Designing a minibinder for an RNA 2',3'-cyclic phosphodiesterase

The target, an RNA 2',3'-cyclic phosphodiesterase from Eubacteriales: MRLFISINFNEEICNKIYDAICEIKKISNKGNFSRKENLHVTLAFLGEINPEDVDKIKACMDRVKGENFDMHIQGLGRFKRTGFDIYWIGIEQSHAMNKLHALLNNELNDNGFPVELREFKPHLTLGRQVICHYQEAKKIIEDLGLIIQPVNKFSLMLSERKNGKLTYTELYTKNI

The starting binder, 78 residues long: MTLFQRRLLRLRRRIRRNPTAEDLEELEDIEEEYLDSVPFGGDDDGDGGSEEVTEDYELYEAFKEYMESRLREQERRQ

Predicted complex (target, then binder):
């Protein structure tokens, strides 16, 4: 099973972000943009996990003693590639968010699960293989204004292909 | 070696020289999942990837080009 742990958005915020994605899509020559139902911020990617270990991961999540916080959307960024770009929205790092990430990854590591060693830079992926006027897309994201997601839970997600589409299914949710 | 590099290497070893369309889908899923976890930086019109992210993505791009080329060759033979 491919598993990851994420913070998800409420419906109202998902709709606002997805409307902005649709506006960027309209001015883009090409792009594989995120579907509304797949919008999230990843805390940990676990990779291939034996189904027998899922309860151990849930137990790791249960031991995390994080704090509630507000997640603030920052501006548009890109990772430039020859002939196409990857578009993302930055997430402001708060002390509470960094603590949640650190506690979660320490629990996973202490229980023999892989820990990502790269610096934590939370973001929301908007699209890949994007060909677009970046400054116009940046303006669209700026025009969203202040977007704040209250965070009081995080979820274990299954990543699988269903009907030819990459689909994320919530397996377990821990209230902070 | 990063989890991303391990996933790419495992896929490369499995397909050897005979990729399928499903293998290309798996590669694209690996990319999508990778992009959700990478440390993107900068909010300017600069490069949002670190040197490590750039190296990982170059490996992905080379492997994708190889698989697509092999799939085109297989289709011409059929």
């Amino acid at each position: 099973m491919r598993l990851f742990i994420s913070i998800n958005f409420n419906e109202e915020i998902c709709n606002k972000i997805y409307d902005a994605i649709c506006e960027i899509k309209k001015i883009s020559n090409k792009g594989n943009f995120s579907r509304k139902e797949n919008l999230h911020v990843t805390l940990a990617f676990l990779g291939e996990i034996n189904p027998e270990d899922v309860d151990k991961i849930k137990a790791c999540m249960d031991r995390v003693k994080g704090e509630n916080f507000d997640m603030h959307i920052q501006g548009l960024g890109r990772f430039k590639r020859t002939g196409f770009d990857i578009y993302w929205i930055g997430i402001e790092q708060s002390h509470a968010m960094n603590k949640l990430h650190a506690l979660l990854n320490n629990e996973l590591n202490d229980n023999g699960f892989p820990v990502e060693l790269r610096e934590f830079k939370p973001h929301l992926t908007l699209g890949r293989q994007v060909i677009c006027h970046y400054q116009e897309a940046k303006k669209i994201i700026e025009d969203l204004g202040l977007i704040i997601q209250p965070v009081n839970k995080f979820s274990l997600m299954l990543s699988e292909r269903k009907n030819g589409k990459l689909t994320y299914t919530e397996l377990y949710t821990k209230n902070i | 070696m990063t989890l991303f590099q391990r996933r790419l290497l495992r896929l490369r070893r499995r397909i050897r020289r005979n990729p399928t369309a499903e293998d290309l889908e798996e590669l694209e899923d690996i990319e999508e999942e990778y992009l959700d976890s990478v440390p993107f930086g900068g909010d300017d019109d600069g490069d949002g990837g670190s040197e490590e992210v750039t190296e990982d993505y170059e490996l992905y791009e080379a492997f994708k080009e190889y698989m697509e080329s092999r799939l085109r060759e297989q289709e011409r033979r059929q």

The site mixes aromatic target residues (F45, F79, W88) with basic ones (R2, R81, R118, R128, R161). The binder meets it with three helices and a long loop between helices 2 and 3. All structures and outcomes here are computer predictions, not measurements. Each trial changes the binder and is compared with the working design, the best so far.

Trial 1. What does D36E/F40Y do, in helix 2 and the loop?

Result: Predicted binding is much weaker, with no reliable pose. Binder D36 had hydrogen-bonded to target H40 and T125, while F40 lay against target F79, I86, W88 and H123. A longer acid or an added hydroxyl may not fit these spots.

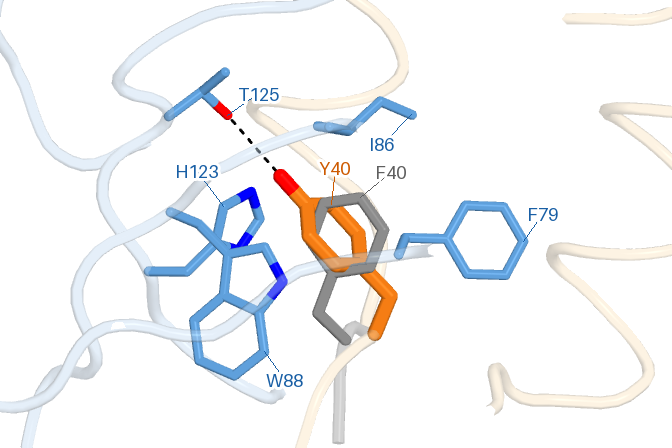
F40Y near target F79, W88 and H123, with the old side chain gray, the new one orange and target residues blue. Throughout, dashed lines are the polar contacts of just the one model drawn; the description keeps to bonds found in a majority of the models.

Trial 2. How does R7K/D29M/E31Y/K64S fare, across all three helices?

Result: It is predicted to destabilize the complex greatly, and the binder's placement becomes uncertain. D29M and E31Y remove the acids that paired with target R161 and R128, a plausible cause. R7 had rested on target F45, while K64 only grazed target Q129.

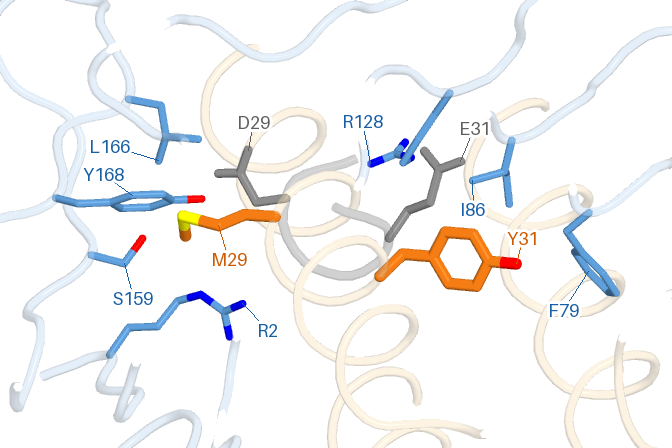
D29M and E31Y with target R2, R128 and L166.

Trial 3. What follows from F40L/D43G in the loop?

Result: Predicted binding is stronger, and this becomes the working design. L40 keeps contact with target F79, W88 and H123 but leaves I86. Position 43 has no steady partner before or after. Leucine may fit more easily, or glycine may relax the loop; the trial cannot separate them.

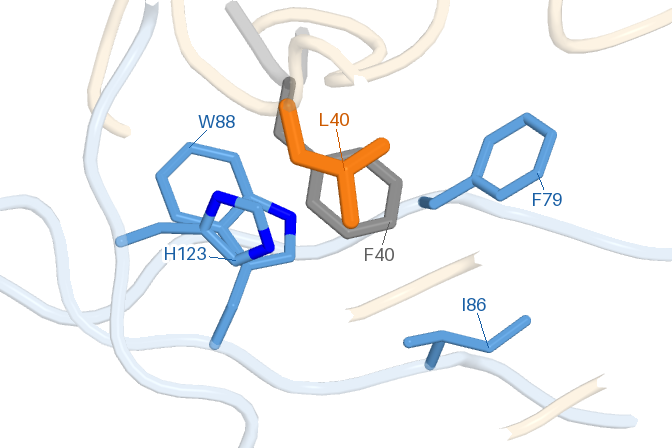
F40L beside target F79, I86, W88 and H123.

Trial 4. What about L40E/D44W, also in the loop?

Result: Much weaker binding is predicted, and no dependable pose emerges. L40E puts a charge where leucine met the target's aromatic rings, which is probably costly. D44 had no steady partner, though a bulky tryptophan could also disturb the loop.

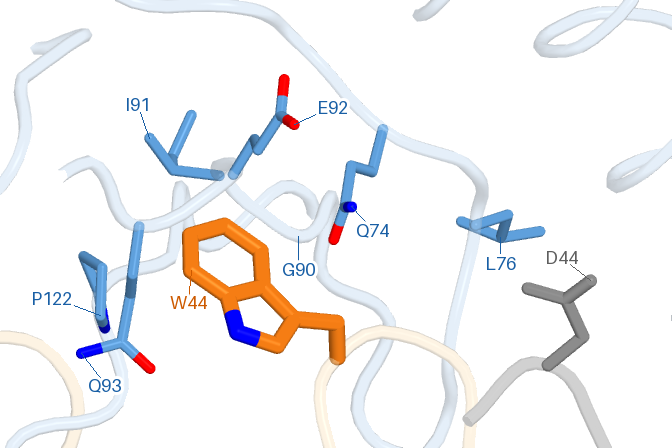
D44W, overlaid on the earlier design's pose, near target L76, I91 and P122.

Trial 5. How does the complex respond to E32K/L40A/V53Y/Y60F?

Result: The set is predicted to destabilize it severely, leaving the pose unresolved. E32K turns a salt bridge with target R128 into likely repulsion, and L40A removes most of a hydrophobic side chain. In helix 3, V53Y adds bulk at target F79, while Y60 had scarcely reached target Q129.

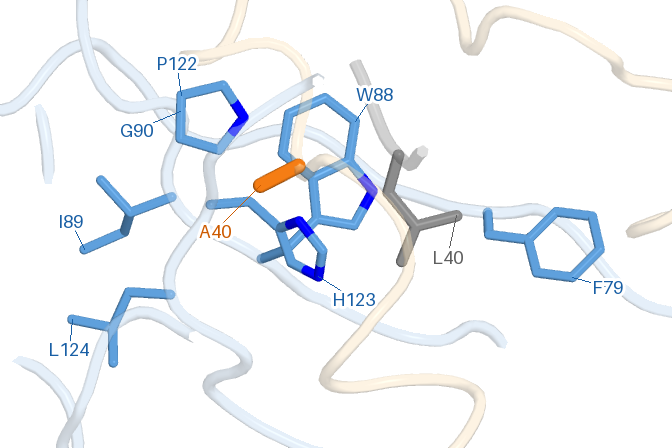
L40A, overlaid on the earlier design's pose, with target F79, W88 and H123.

Trial 6. What happens with L3F/Y34E/E61W/K64R?

Result: Predicted binding is far weaker. Contacts do form: F3 reaches target L46, E34 meets target F45, W61 lies on target F79, R81 and F84, and R64 hydrogen-bonds to target Q129. But E61's salt bridge to target R81 goes, as does R7's packing on target F45. The additions apparently do not compensate.

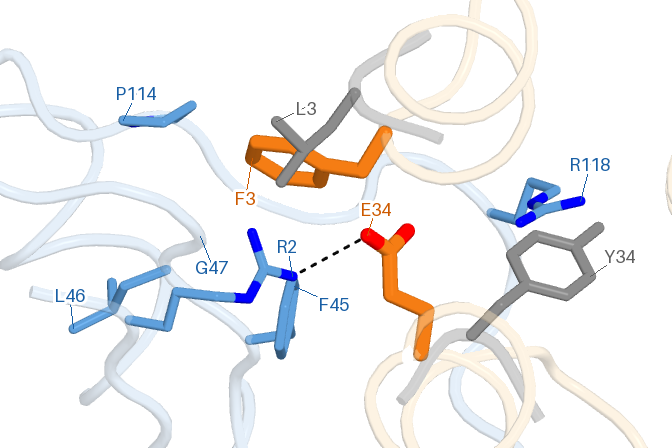
L3F and Y34E with target F45, L46, P114 and R118.

Trial 7. Where does E25A/E33A/D44E/E68V lead?

Result: It is predicted to destabilize the complex substantially. In helix 2, A25 still touches target R161. A33 keeps target F45 but gives up E33's bonds to target R2 and S159, and binder D29 pairs with R2 instead. Positions 44 and 68 have no steady partners, so the contacts hardly explain so large a drop.

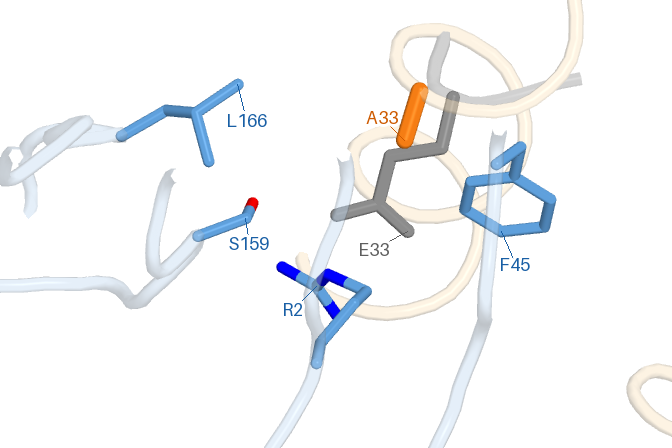
E33A among target R2, F45, S159 and L166.

Trial 8. What is the effect of E26D/D44E/G49I?

Result: Predicted binding is about the same, so the working design stays. In the loop, E44 reaches target K138 and I49 packs against target F79, while position 26 remains without a partner. Binder G48 trades its backbone hydrogen bond from target R78 to K121, so gains and losses may cancel.

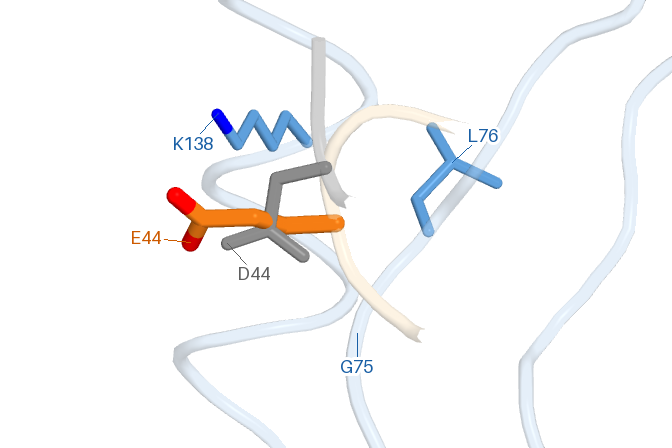
D44E near target G75, L76 and K138.

Trial 9. How does E25M/L35F do in helix 2?

Result: The pair is predicted to destabilize the complex. M25 still rests on target R161. F35 keeps target I86 and the backbone bond to H123, but loses leucine's packing on R128. Binder D56 also loses a salt bridge to target R118. The rigid ring may fit less well than leucine.

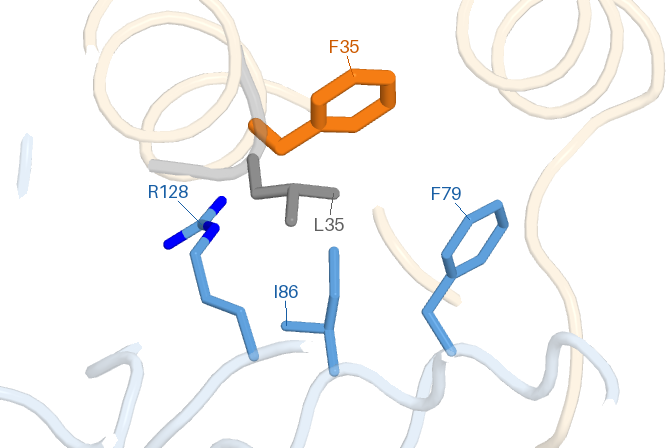
L35F beside target F79, I86 and R128.

Trial 10. What comes of R10A/D36Y/P39D/L40V?

Result: Predicted binding is much weaker, with no trustworthy placement. Neighboring contacts change together: D36 had hydrogen-bonded to target T42 and T125, P39 had packed on target R118 and K121, and L40 had met the aromatic patch. R10 had no steady partner. Reshaping the junction of helix 2 and the loop is the likely cost.

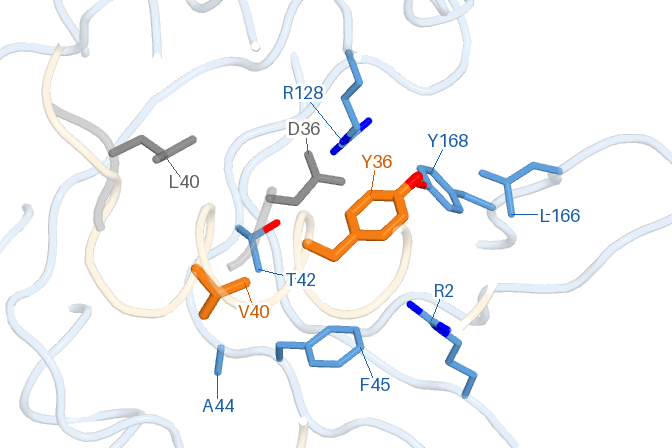
D36Y and L40V, shown with target T42, F45 and R128.

Trial 11. And E32Q/V38A/D44E/G46N?

Result: These changes are predicted to stabilize the complex and are carried forward. Q32 replaces a salt bridge to target R128 with a hydrogen bond and still packs on R128 and L166, so a charge seems unnecessary here. In the loop, N46 gains contact with target W88, A38 remains peripheral, and E44 has no steady partner. No single change can be credited.

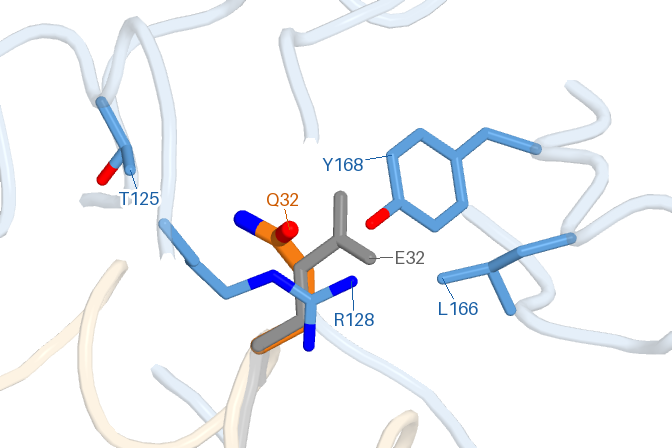
E32Q with target T125, R128, L166 and Y168.

Trial 12. What does E25Y/A38Y/G41N/G48Y do?

Result: Far weaker binding is predicted. Y25 stays on target R161, Y38 gains a hydrogen bond to target R118, and N41 makes only glancing contact. Y48 packs on target K80 but loses glycine's backbone bond to R78. Replacing two glycines may deny the loop the shapes it needs.

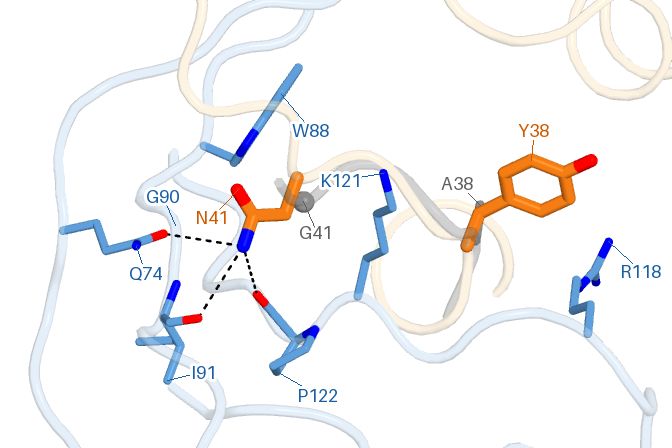
G41N and A38Y near target W88, R118 and K121.

Trial 13. How does E33K/L40Y/E58R fare?

Result: It is predicted to destabilize the complex heavily, and the model cannot settle on a pose. E33K puts a positive charge where an acid paired with target R2. Tyrosine again appears at 40, facing the aromatic patch, and E58R reverses a charge near target R81. Repulsion and crowding are both plausible.

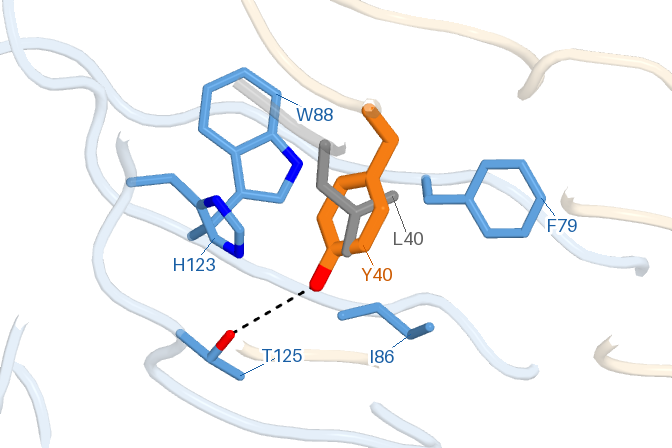
L40Y with target F79, I86, W88 and H123.

Trial 14. What happens with E33A/D45N?

Result: Predicted binding is essentially unchanged, and neither change is kept. A33 retains target F45 but drops the bonds to R2 and S159, while N45 loses a salt bridge to target K138. Binder L3 shifts from target F45 to P114, V115 and E116. Those salt bridges appear dispensable, or the shift offsets their loss.

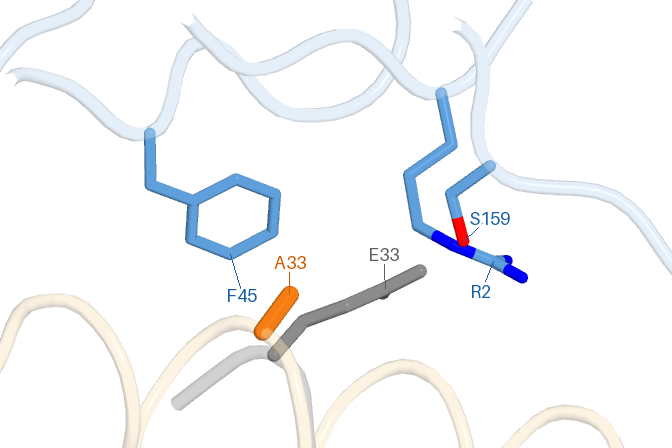
E33A beside target R2, F45 and S159.

Trial 15. What follows from D36N/Y57K/E61M?

Result: Predicted binding is much weaker. N36 keeps the hydrogen bond to target T125. In helix 3, K57 still touches target F79 and I86 but loses R81 and F84, and M61 packs on R81 without a salt bridge. Trading a ring and an acid for lysine and methionine probably suits this basic, aromatic surface poorly.

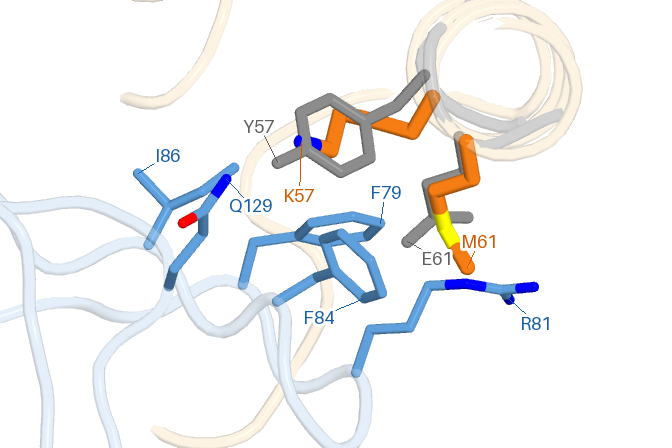
Y57K and E61M with target F79, R81, F84 and I86.

Trial 16. What is the effect of E25A/E33A/G49I?

Result: The combination is predicted to stabilize the complex and becomes the working design. A25 and A33 keep contact with target R161 and F45 respectively, and binder L3 shifts as in trial 14. I49 packs on target F79 as L40 leaves it. Both alanines also appeared in trial 7, and I49 in trial 8, so their value seems to depend on the surrounding sequence.

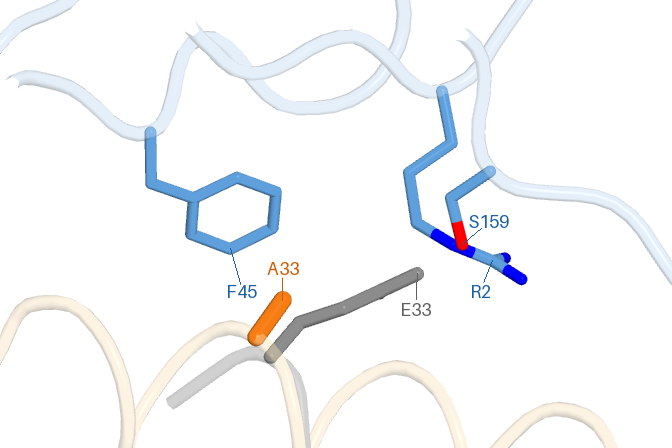
E33A near target R2, F45 and S159.

The best design carries E25A/E32Q/E33A/V38A/F40L/D43G/D44E/G46N/G49I. It has a confidently modelled interface, and its predicted binding is much stronger than the starting binder's.

Its sequence: MTLFQRRLLRLRRRIRRNPTAEDLAELEDIEQAYLDSAPLGGGEDNDGISEEVTEDYELYEAFKEYMESRLREQERRQ

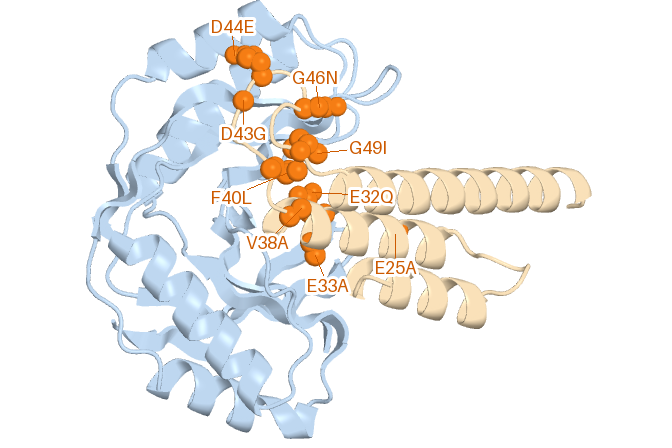
The whole final complex, with the target pale blue, the binder pale orange and side chains that differ from the start as orange spheres.

What does this target want? Since changes always came in groups, each preference is an inference. The predictions favor hydrophobic cover for its aromatic patch: binder L40 on target W88 and H123, I49, V53 and Y57 on target F79, and L35 on target I86 and R128. They favor acids at binder 29, 31 and 61, facing target R2 and R161, R128, and R81 respectively. Binder D36 is best kept for its hydrogen bonds to target H40 and T125. Glutamine serves at 32, alanine can serve at 25 and 33, and L3 and R7 hold helix 1 against the target.

The predictions disfavor lysine at binder 32, 33 or 57, near the target's arginines, and tyrosine, glutamate, alanine or valine at 40. They also argue against replacing loop glycines 41 and 48, or adding large rings simply to make more contact.